Biochemist: The target is a eukaryotic glutathione peroxidase, with this sequence: MSTADTIYQFTVKDANNKEVSLDKYKGKVLVIVNVASQCGLGDSNYTQLKDLLSKYKSQGLEVAAFPCNQFGGQEPACELDIKKFVESKFNFEPDLYAKIDVNGDNADPLYKFLKKEKGGTLIDAIKWNFTKFLVDRNGKVTKRYGPTTDPKNMVPDIEALLAE

The starting minibinder is: PFFTDRELDGMAEFIEGEVPVEDPRRAAAEFFEDMMEEDPDSKFSDEELEELRRQFEEVGRRIERRMAQ

The two are predicted to dock like this:
């Protein structure tokens, strides 16, 4: 499988502005999610993502969270404050990355790729906070889940990928 | 509720920026249907679906009020 067909071709910045290659996730099942700490979906999503990570991390699950302020301006804080907030309120320690745009001309290259691999029905744009993408152990994007899909409903798909 | 009051305002603004709005209530309903089709395996109770529909009806009313200004 070519790197060009996987997330491993991309480099992003972590919360400390350090470049991170996504090939660190080779062999892992990965949830990629755009997040906002002031969003009403936040309590359920962060709680359930924490539960998934707690249950499946030893089996190879990781969560990559990308703060995004494009939906209602609900993520204005800096990345370190966002990380502290999520850790303290939800006991949740995902791989939290630098704040990015997910839509528009300035969308991060990762999100342009994700939308191309798993688009929407009428529009491919990310529709709101807490859109999830599921990535297999070879870096291939397998499924997209909208904002209203609770993370616990991803469990059958996660378990199938972990068993591969 | 799925979305806060502030989020309903944000959705009204987002929809106006993403699609041509000829009929605000229809635009909100179409956005809701597109969101639901994106999540075909989502499991909502009838109560949850009704709550989502009510919230998107309110989004439509907010688009309408924004356009009237």
């Amino acid at each position: 499988m070519s790197t060009a067909d996987t997330i491993y071709q991309f480099t992003v910045k972590d919360a400390n502005n350090k470049e991170v290659s996504l090939d660190k996730y080779k062999g892992k099942v990965l949830v990629i999610v755009n997040v906002a700490s002031q969003c009403g979906l936040g309590d359920s999503n962060y709680t359930q993502l924490k539960d998934l990570l707690s249950k499946y991390k030893s089996q190879g699950l990781e969560v990559a969270a990308f703060p995004c302020n494009q939906f209602g301006g609900q993520e204005p804080a800096c990345e370190l404050d966002i990380k502290k907030f999520v850790e303290s309120k939800f006991n949740f320690e995902p791989d939290l990355y630098a704040k990015i745009d997910v839509n528009g001309d300035n969308a991060d290259p990762l999100y342009k790729f994700l939308k191309k691999e798993k688009g929407g029905t009428l529009i491919d744009a990310i529709k709101w906070n807490f859109t999830k993408f599921l990535v297999d152990r070879n870096g291939k994007v397998t499924k997209r889940y909208g904002p209203t899909t609770d993370p616990k409903n991803m469990v059958p798909d996660i378990e199938a990928l972990l068993a591969e | 509720p799925f979305f806060t009051d502030r989020e309903l305002d944000g959705m009204a603004e987002f929809i106006e920026g993403e699609v041509p709005v000829e009929d605000p209530r229809r635009a909100a309903a179409e956005f809701f249907e597109d969101m639901m089709e994106e999540d075909p395996d989502s499991k909502f109770s009838d109560e949850e679906l009704e709550e989502l529909r009510r919230q998107f009806e309110e989004v439509g009313r907010r688009i309408e009020r924004r356009m009237a200004q």

Structural biologist: All the structures and binding outcomes we discuss are computed predictions, not measurements.

Biochemist: What happens with proline in place of Glu30 and arginine in place of both Phe31 and Glu38, all in the binder's second helix?

Structural biologist: Binding is predicted to weaken, and no reliable pose emerges. Glu38 forms salt bridges with the target's Lys127 and Arg144, which arginine would probably repel. Losing Phe31's packing on that lysine, or putting proline in a helix, could also hurt.

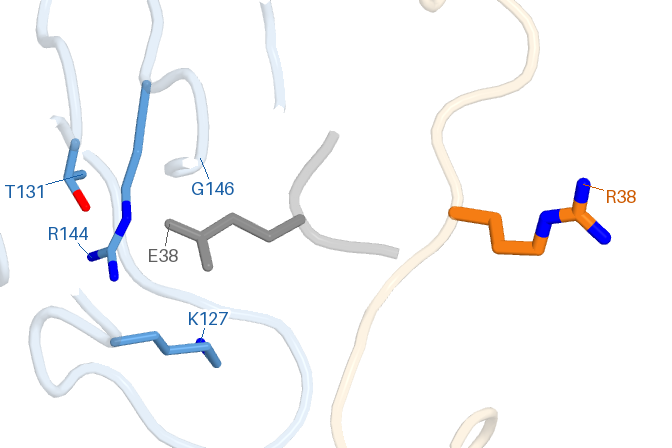
Arginine in place of Glu38, overlaid on the earlier pose near target Lys127 and Arg144, with the old side chain gray, the new orange and target residues blue. Only one of the repeated predictions is pictured each time, with dashes for its possible hydrogen bonds; the text follows the consensus of the predictions, so the two can differ.

Biochemist: Back at the start, what about leucine in place of Phe3, valine in place of Glu7 and tyrosine in place of Asp34?

Structural biologist: This candidate is a poorer predicted binder, with no dependable placement. Originally, Phe3 and Glu7 both rest against target Trp128, while Asp34 pairs with target Lys127. Tyrosine cannot supply that charge, though any of the replacements may contribute.

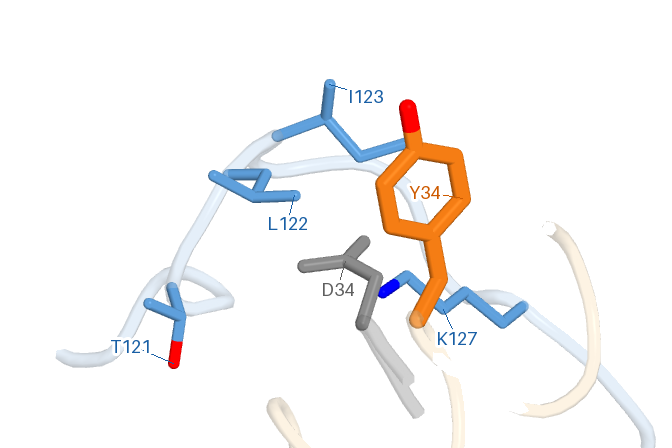
Tyrosine in place of Asp34, near target Leu122 and Lys127.

Biochemist: And tyrosine in place of both Phe2 and Glu37?

Structural biologist: Predicted binding hardly changes, so neither is kept. In the binder's opening loop, Tyr2 settles against target Leu41 and Thr148, but its neighbor Phe3 loses that threonine. Tyr37 only grazes target Thr121, where glutamate packs. The gains and losses may cancel.

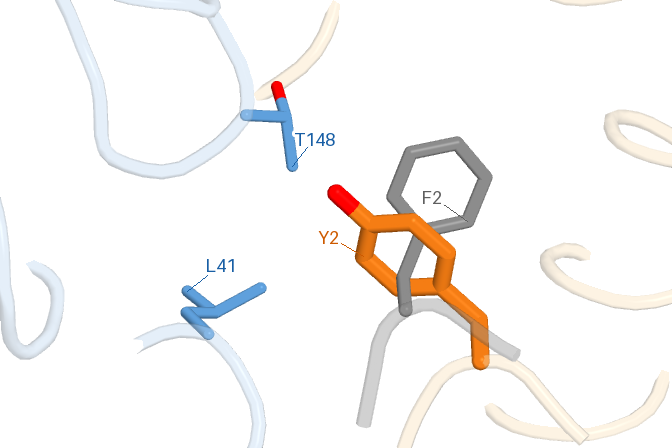
Tyrosine in place of Phe2, beside target Leu41 and Thr148.

Biochemist: What about arginine in place of Met11 and asparagine in place of Asp41?

Structural biologist: The calculation disfavors them and leaves the pose uncertain. Met11, in the first helix, lies against target Trp128, and the loop residue Asp41 pairs with target Lys143. Adding charge to a nonpolar contact and removing it from a salt bridge are both plausible costs.

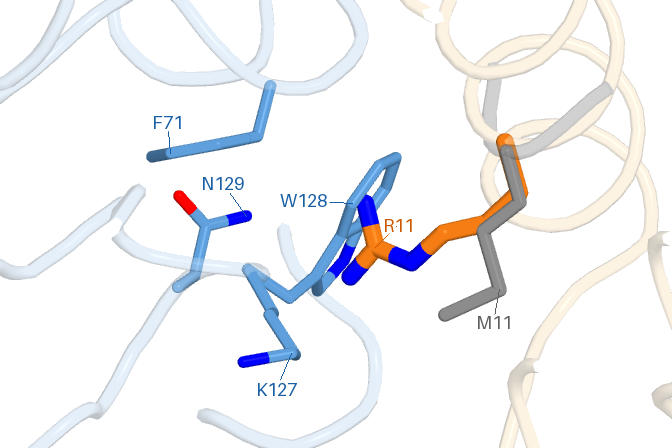
Arginine in place of Met11, overlaid on the earlier pose near target Phe71 and Trp128.

Biochemist: Suppose we have leucine in place of Asp34, threonine in place of Glu37 and isoleucine in place of Asp39?

Structural biologist: That is less likely to bind, by the model, and its geometry is unresolved. Asp34 hydrogen-bonds to the backbone of target Leu122, and Asp39 to target Gly146 and Thr149. Hydrocarbon side chains cannot make those bonds, which may explain the decline.

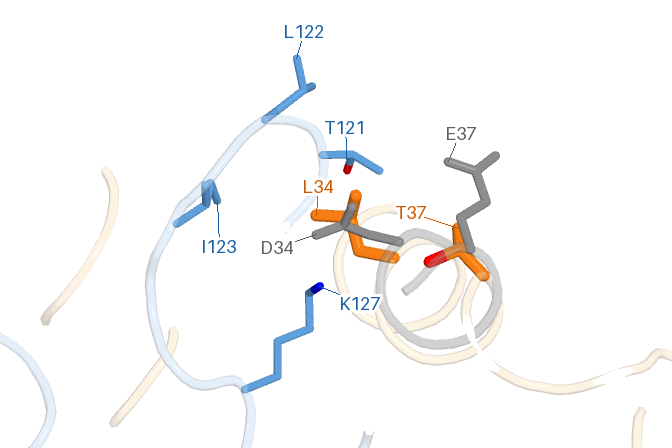
Leucine in place of Asp34 and threonine in place of Glu37, near target Thr121, Leu122 and Lys127.

Biochemist: How about histidine in place of Arg6 and phenylalanine in place of Asp34?

Structural biologist: It is predicted to bind worse, without a trustworthy pose. Arg6's hydrogen bonds from the first helix to target Gln38 and Gly73 are at risk, but I suspect the loss of Asp34's carboxylate, a recurring feature of poorer candidates.

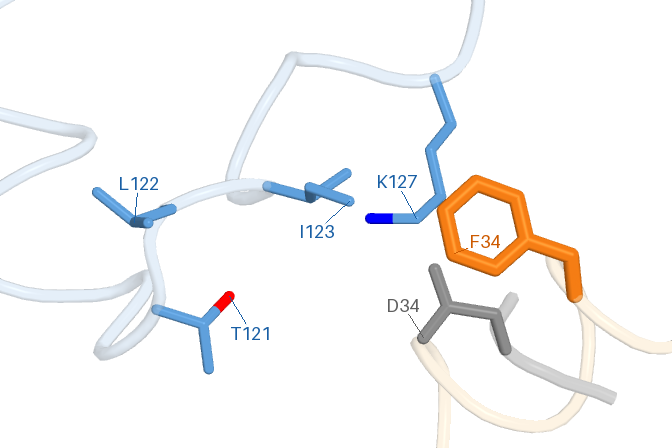
Phenylalanine in place of Asp34, near target Leu122 and Lys127.

Biochemist: What comes of glutamate in place of Arg6 and alanine in place of Glu37?

Structural biologist: The prediction is about level, so the start remains the best design so far. Glu6 has no steady partner, and Ala37 merely brushes target Thr121. Apparently neither original side chain is essential.

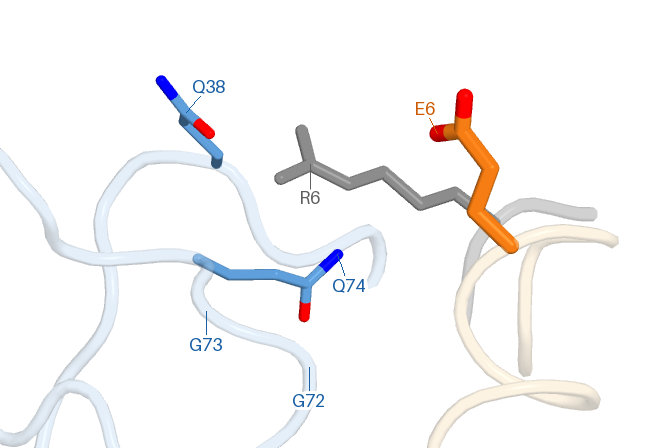
Glutamate in place of Arg6, near target Gln38 and Gly73.

Biochemist: And valine in place of Glu7, asparagine in place of Met36 and aspartate in place of Phe44?

Structural biologist: The calculation has no real preference, and none is carried forward. The binder shifts, losing Glu7's hydrogen bond to target Gly40 along with Glu38's salt bridges. New interactions may compensate: Asn36 hydrogen-bonds to target Thr148, Glu37 pairs with target Lys127, and Asp44 pairs with target Lys152, albeit near the target's like-charged Asp150.

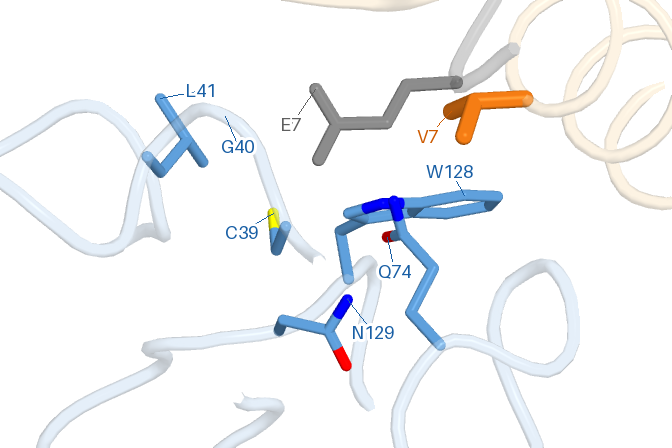
Valine in place of Glu7, near target Gly40, Gln74 and Trp128.

Biochemist: What about tryptophan in place of Glu7 and aspartate in place of Glu30?

Structural biologist: Modelled binding stays much the same, so we keep the start. In a shifted pose, Trp7 lies against target Gly72 and Trp128, while the binder's Met11 and Phe3 lose packing. The large ring seems to trade one contact for another. Position 30 has little contact to lose.

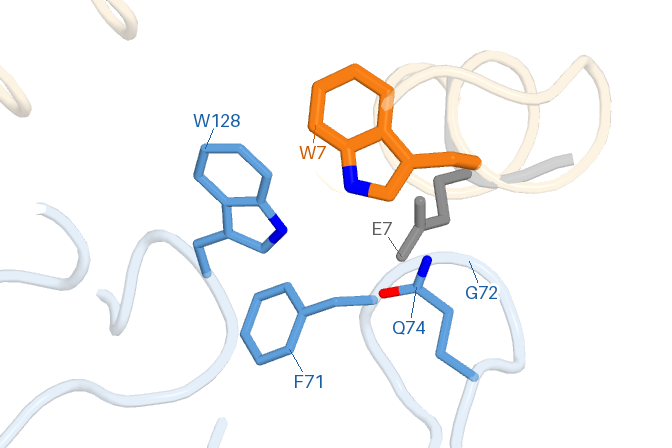
Tryptophan in place of Glu7, near target Gly72 and Trp128, with the old binder overlaid on the new pose.

Biochemist: How does isoleucine in place of Phe2 fare with glutamate in place of Arg6?

Structural biologist: It comes out about even in the calculation and is not kept. Phe2 only skims the target, and Arg6's hydrogen bonds again look dispensable, but the new pose is too uncertain to interpret.

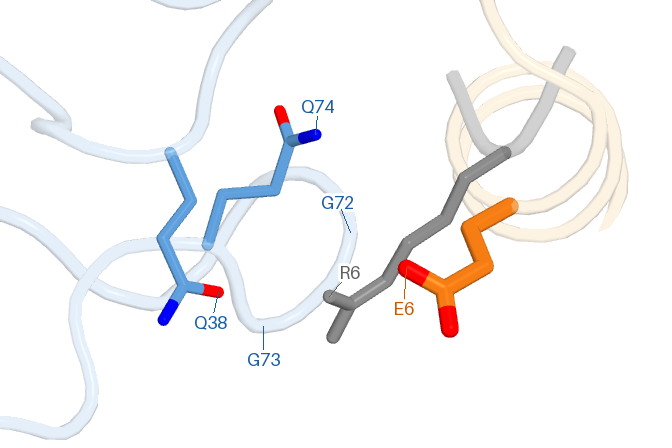
Glutamate in place of Arg6, with target Gln38, Gly73 and Gln74.

Biochemist: What about aspartate in place of Glu7, leucine in place of Met11 and alanine in place of Ser42?

Structural biologist: Together they are predicted to strengthen binding greatly, making this the best design so far. The shorter Asp7 keeps the hydrogen bond to target Gly40's backbone and adds one to target Gln74. Leu11 preserves the packing on target Trp128 with a less flexible side chain, which may help. Ala42, in the loop after the second helix, makes only glancing contact. I cannot credit any one replacement.

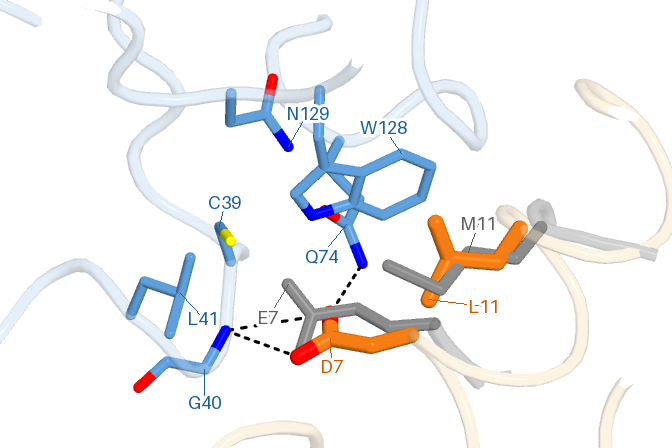
Aspartate in place of Glu7 and leucine in place of Met11, near target Gly40, Gln74 and Trp128.

Biochemist: On that design, what do lysine in place of Leu11 and tryptophan in place of Phe44 do?

Structural biologist: They give a far poorer predicted binder, with no credible pose. Like arginine earlier, lysine puts a charge where a nonpolar side chain meets target Trp128. Tryptophan might also be too bulky where the loop residue Phe44 meets target Thr148.

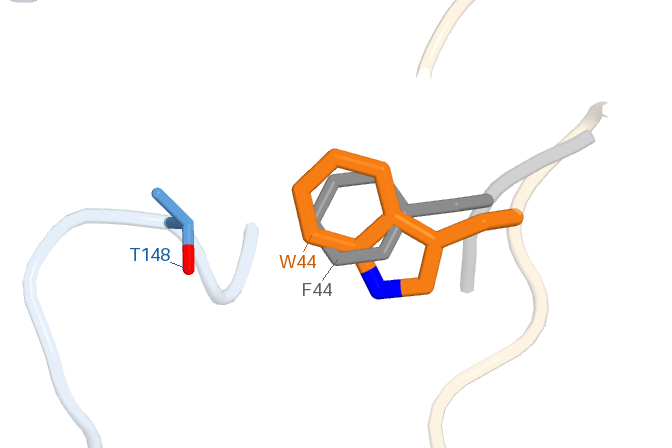
Tryptophan in place of Phe44, overlaid on the earlier pose beside target Thr148.

Biochemist: And valine in place of both Leu11 and Glu30, with serine in place of Ala42?

Structural biologist: Predicted binding weakens. Val11 still reaches target Trp128, and positions 30 and 42 remain marginal. Elsewhere, Asp7 loses its packing on that tryptophan, Met36 leaves target Thr148, and Asp39 loses its hydrogen bond to target Gly146. The fit may loosen overall, but the local contacts don't say why.

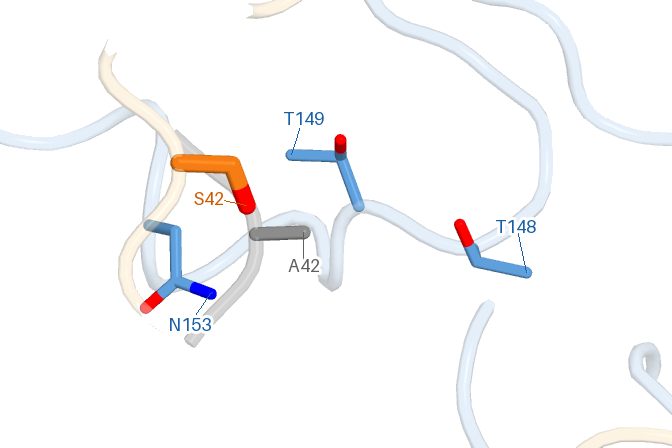
Serine in place of Ala42, near target Thr148, Thr149 and Asn153.

Biochemist: What about lysine in place of Asp34, glycine in place of Asp41 and leucine in place of Lys43?

Structural biologist: This candidate is disfavored by the calculation. In the best design so far, Asp34 hydrogen-bonds to the target backbone from Thr121 to Ile123 and pairs with target Lys127. Lys34 retains only packing on that lysine, and Gly41 gives up the salt bridge to target Lys143. Both losses suggest that this surface prefers acidic partners.

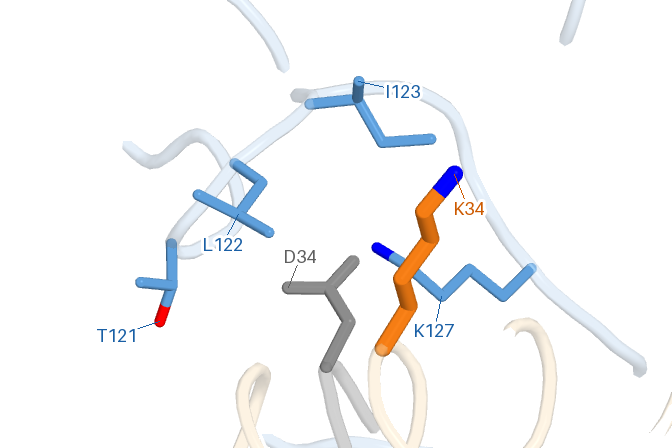
Lysine in place of Asp34, near target Thr121, Leu122, Ile123 and Lys127.

Biochemist: Suppose we have leucine in place of both Phe3 and Asp7, and asparagine in place of Glu30?

Structural biologist: By the model, it is far less likely to bind and cannot be placed reliably. Leu7 cannot reproduce aspartate's hydrogen bonds, yet earlier candidates tolerate valine or tryptophan there. Losing Phe3's ring against target Leu41 and Thr148 may therefore matter too.

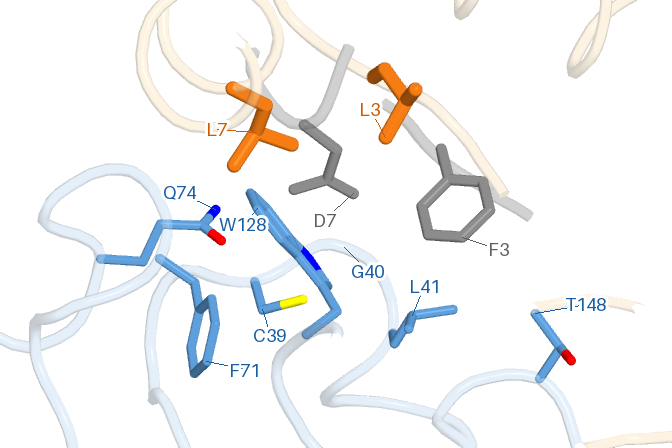
Leucine in place of both Asp7 and Phe3, near target Gly40, Leu41, Gln74 and Thr148.

Biochemist: How about glutamate in place of Asp7 and serine in place of Met36?

Structural biologist: That combination is predicted to bind worse. Glu7 keeps the hydrogen bonds to target Gly40 and Gln74, so the cost may lie elsewhere. Ser36 lacks methionine's packing on target Thr148, and the binder's Asp39 loses its bonds to target Gly146 and Thr149.

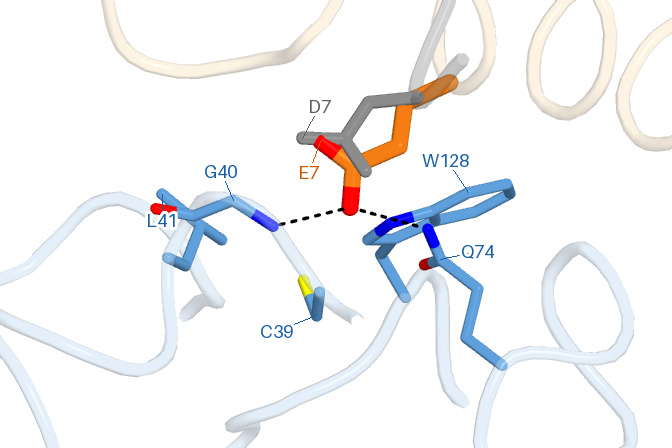
Glutamate in place of Asp7, near target Gly40, Gln74 and Trp128.

Biochemist: What happens with leucine in place of Glu18 and alanine in place of Glu37?

Structural biologist: The calculation favors the pair, and both carry forward. In the first helix, Glu18 scarcely reaches target Ile123, whereas leucine packs against it, plausibly a better match for that nonpolar side chain. Ala37 nestles against target Thr121. Its earlier appearance in a candidate with unchanged predicted binding hints that Leu18 matters more, without isolating it.

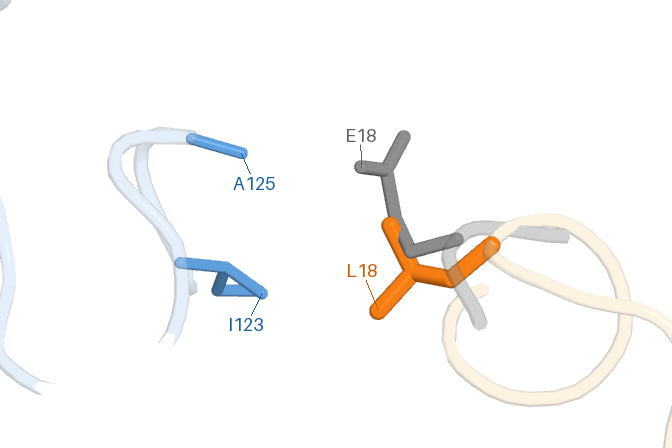
Leucine in place of Glu18, beside target Ile123 and Ala125.

Biochemist: And glutamine in place of Arg6, with tyrosine in place of Phe44?

Structural biologist: This is a better predicted binder, so both are kept. Tyr44 preserves the ring's packing on target Thr148 and adds hydrogen bonds to that residue's side chain and backbone. Position 6 makes little contact before or after, so the added hydroxyl is the likelier explanation, though the replacements come together.

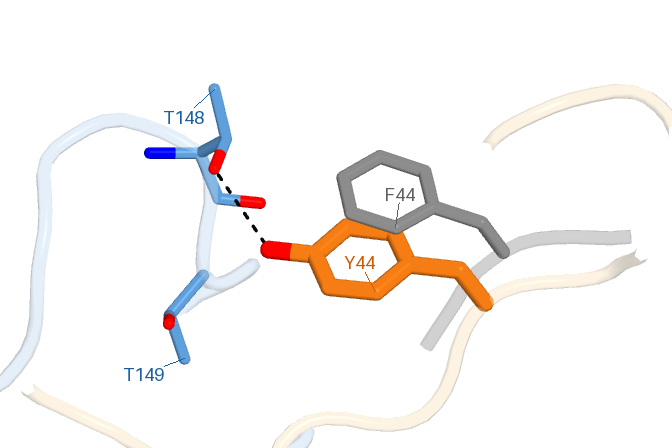
Tyrosine in place of Phe44, beside target Thr148 and Thr149.

Biochemist: Which design is best overall?

Structural biologist: That last candidate, which is predicted to bind far better than the start and has a confidently modelled interface. It carries Gln6, Asp7, Leu11, Leu18, Ala37, Ala42 and Tyr44, giving this sequence: PFFTDQDLDGLAEFIEGLVPVEDPRRAAAEFFEDMMAEDPDAKYSDEELEELRRQFEEVGRRIERRMAQ

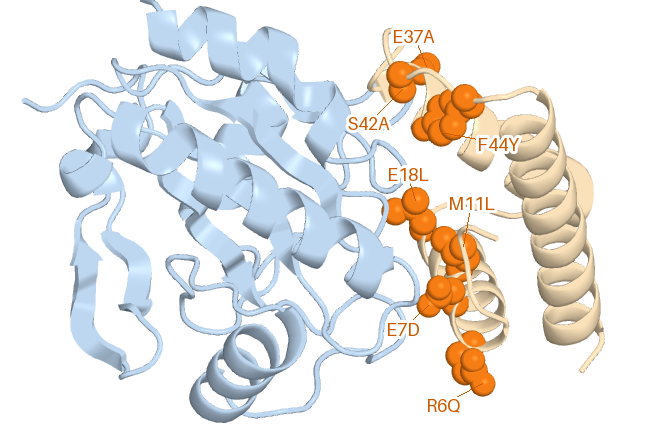
The whole final complex, with the target pale blue, the binder pale orange and side chains that differ from the start as orange spheres.

Biochemist: So what does this target want from a binder?

Structural biologist: The predictions favor nonpolar side chains against its loops: the binder's Phe2 and Phe3 on target Leu41 and Thr148, Leu11 on target Trp128, Phe14 on target Phe71, and Leu18 on target Ile123. The binder's Phe14, Phe31 and Met35 also pack around target Lys127.

They favor acids facing its basic residues and backbone. Asp34 engages target Lys127 and the nearby backbone, Glu38 pairs with target Lys127 and Arg144, and Asp39 and Asp41 pair with target Lys143. Hydrogen bonds from Asp7 to target Gly40 and Gln74, and from Tyr44 to target Thr148, complete the interface.

Binder positions 6 and 37 look permissive. The predictions argue against removing Asp34, putting positive charge at positions 11 or 38, or exchanging Phe3 for leucine, although each warning rests on candidates with several replacements.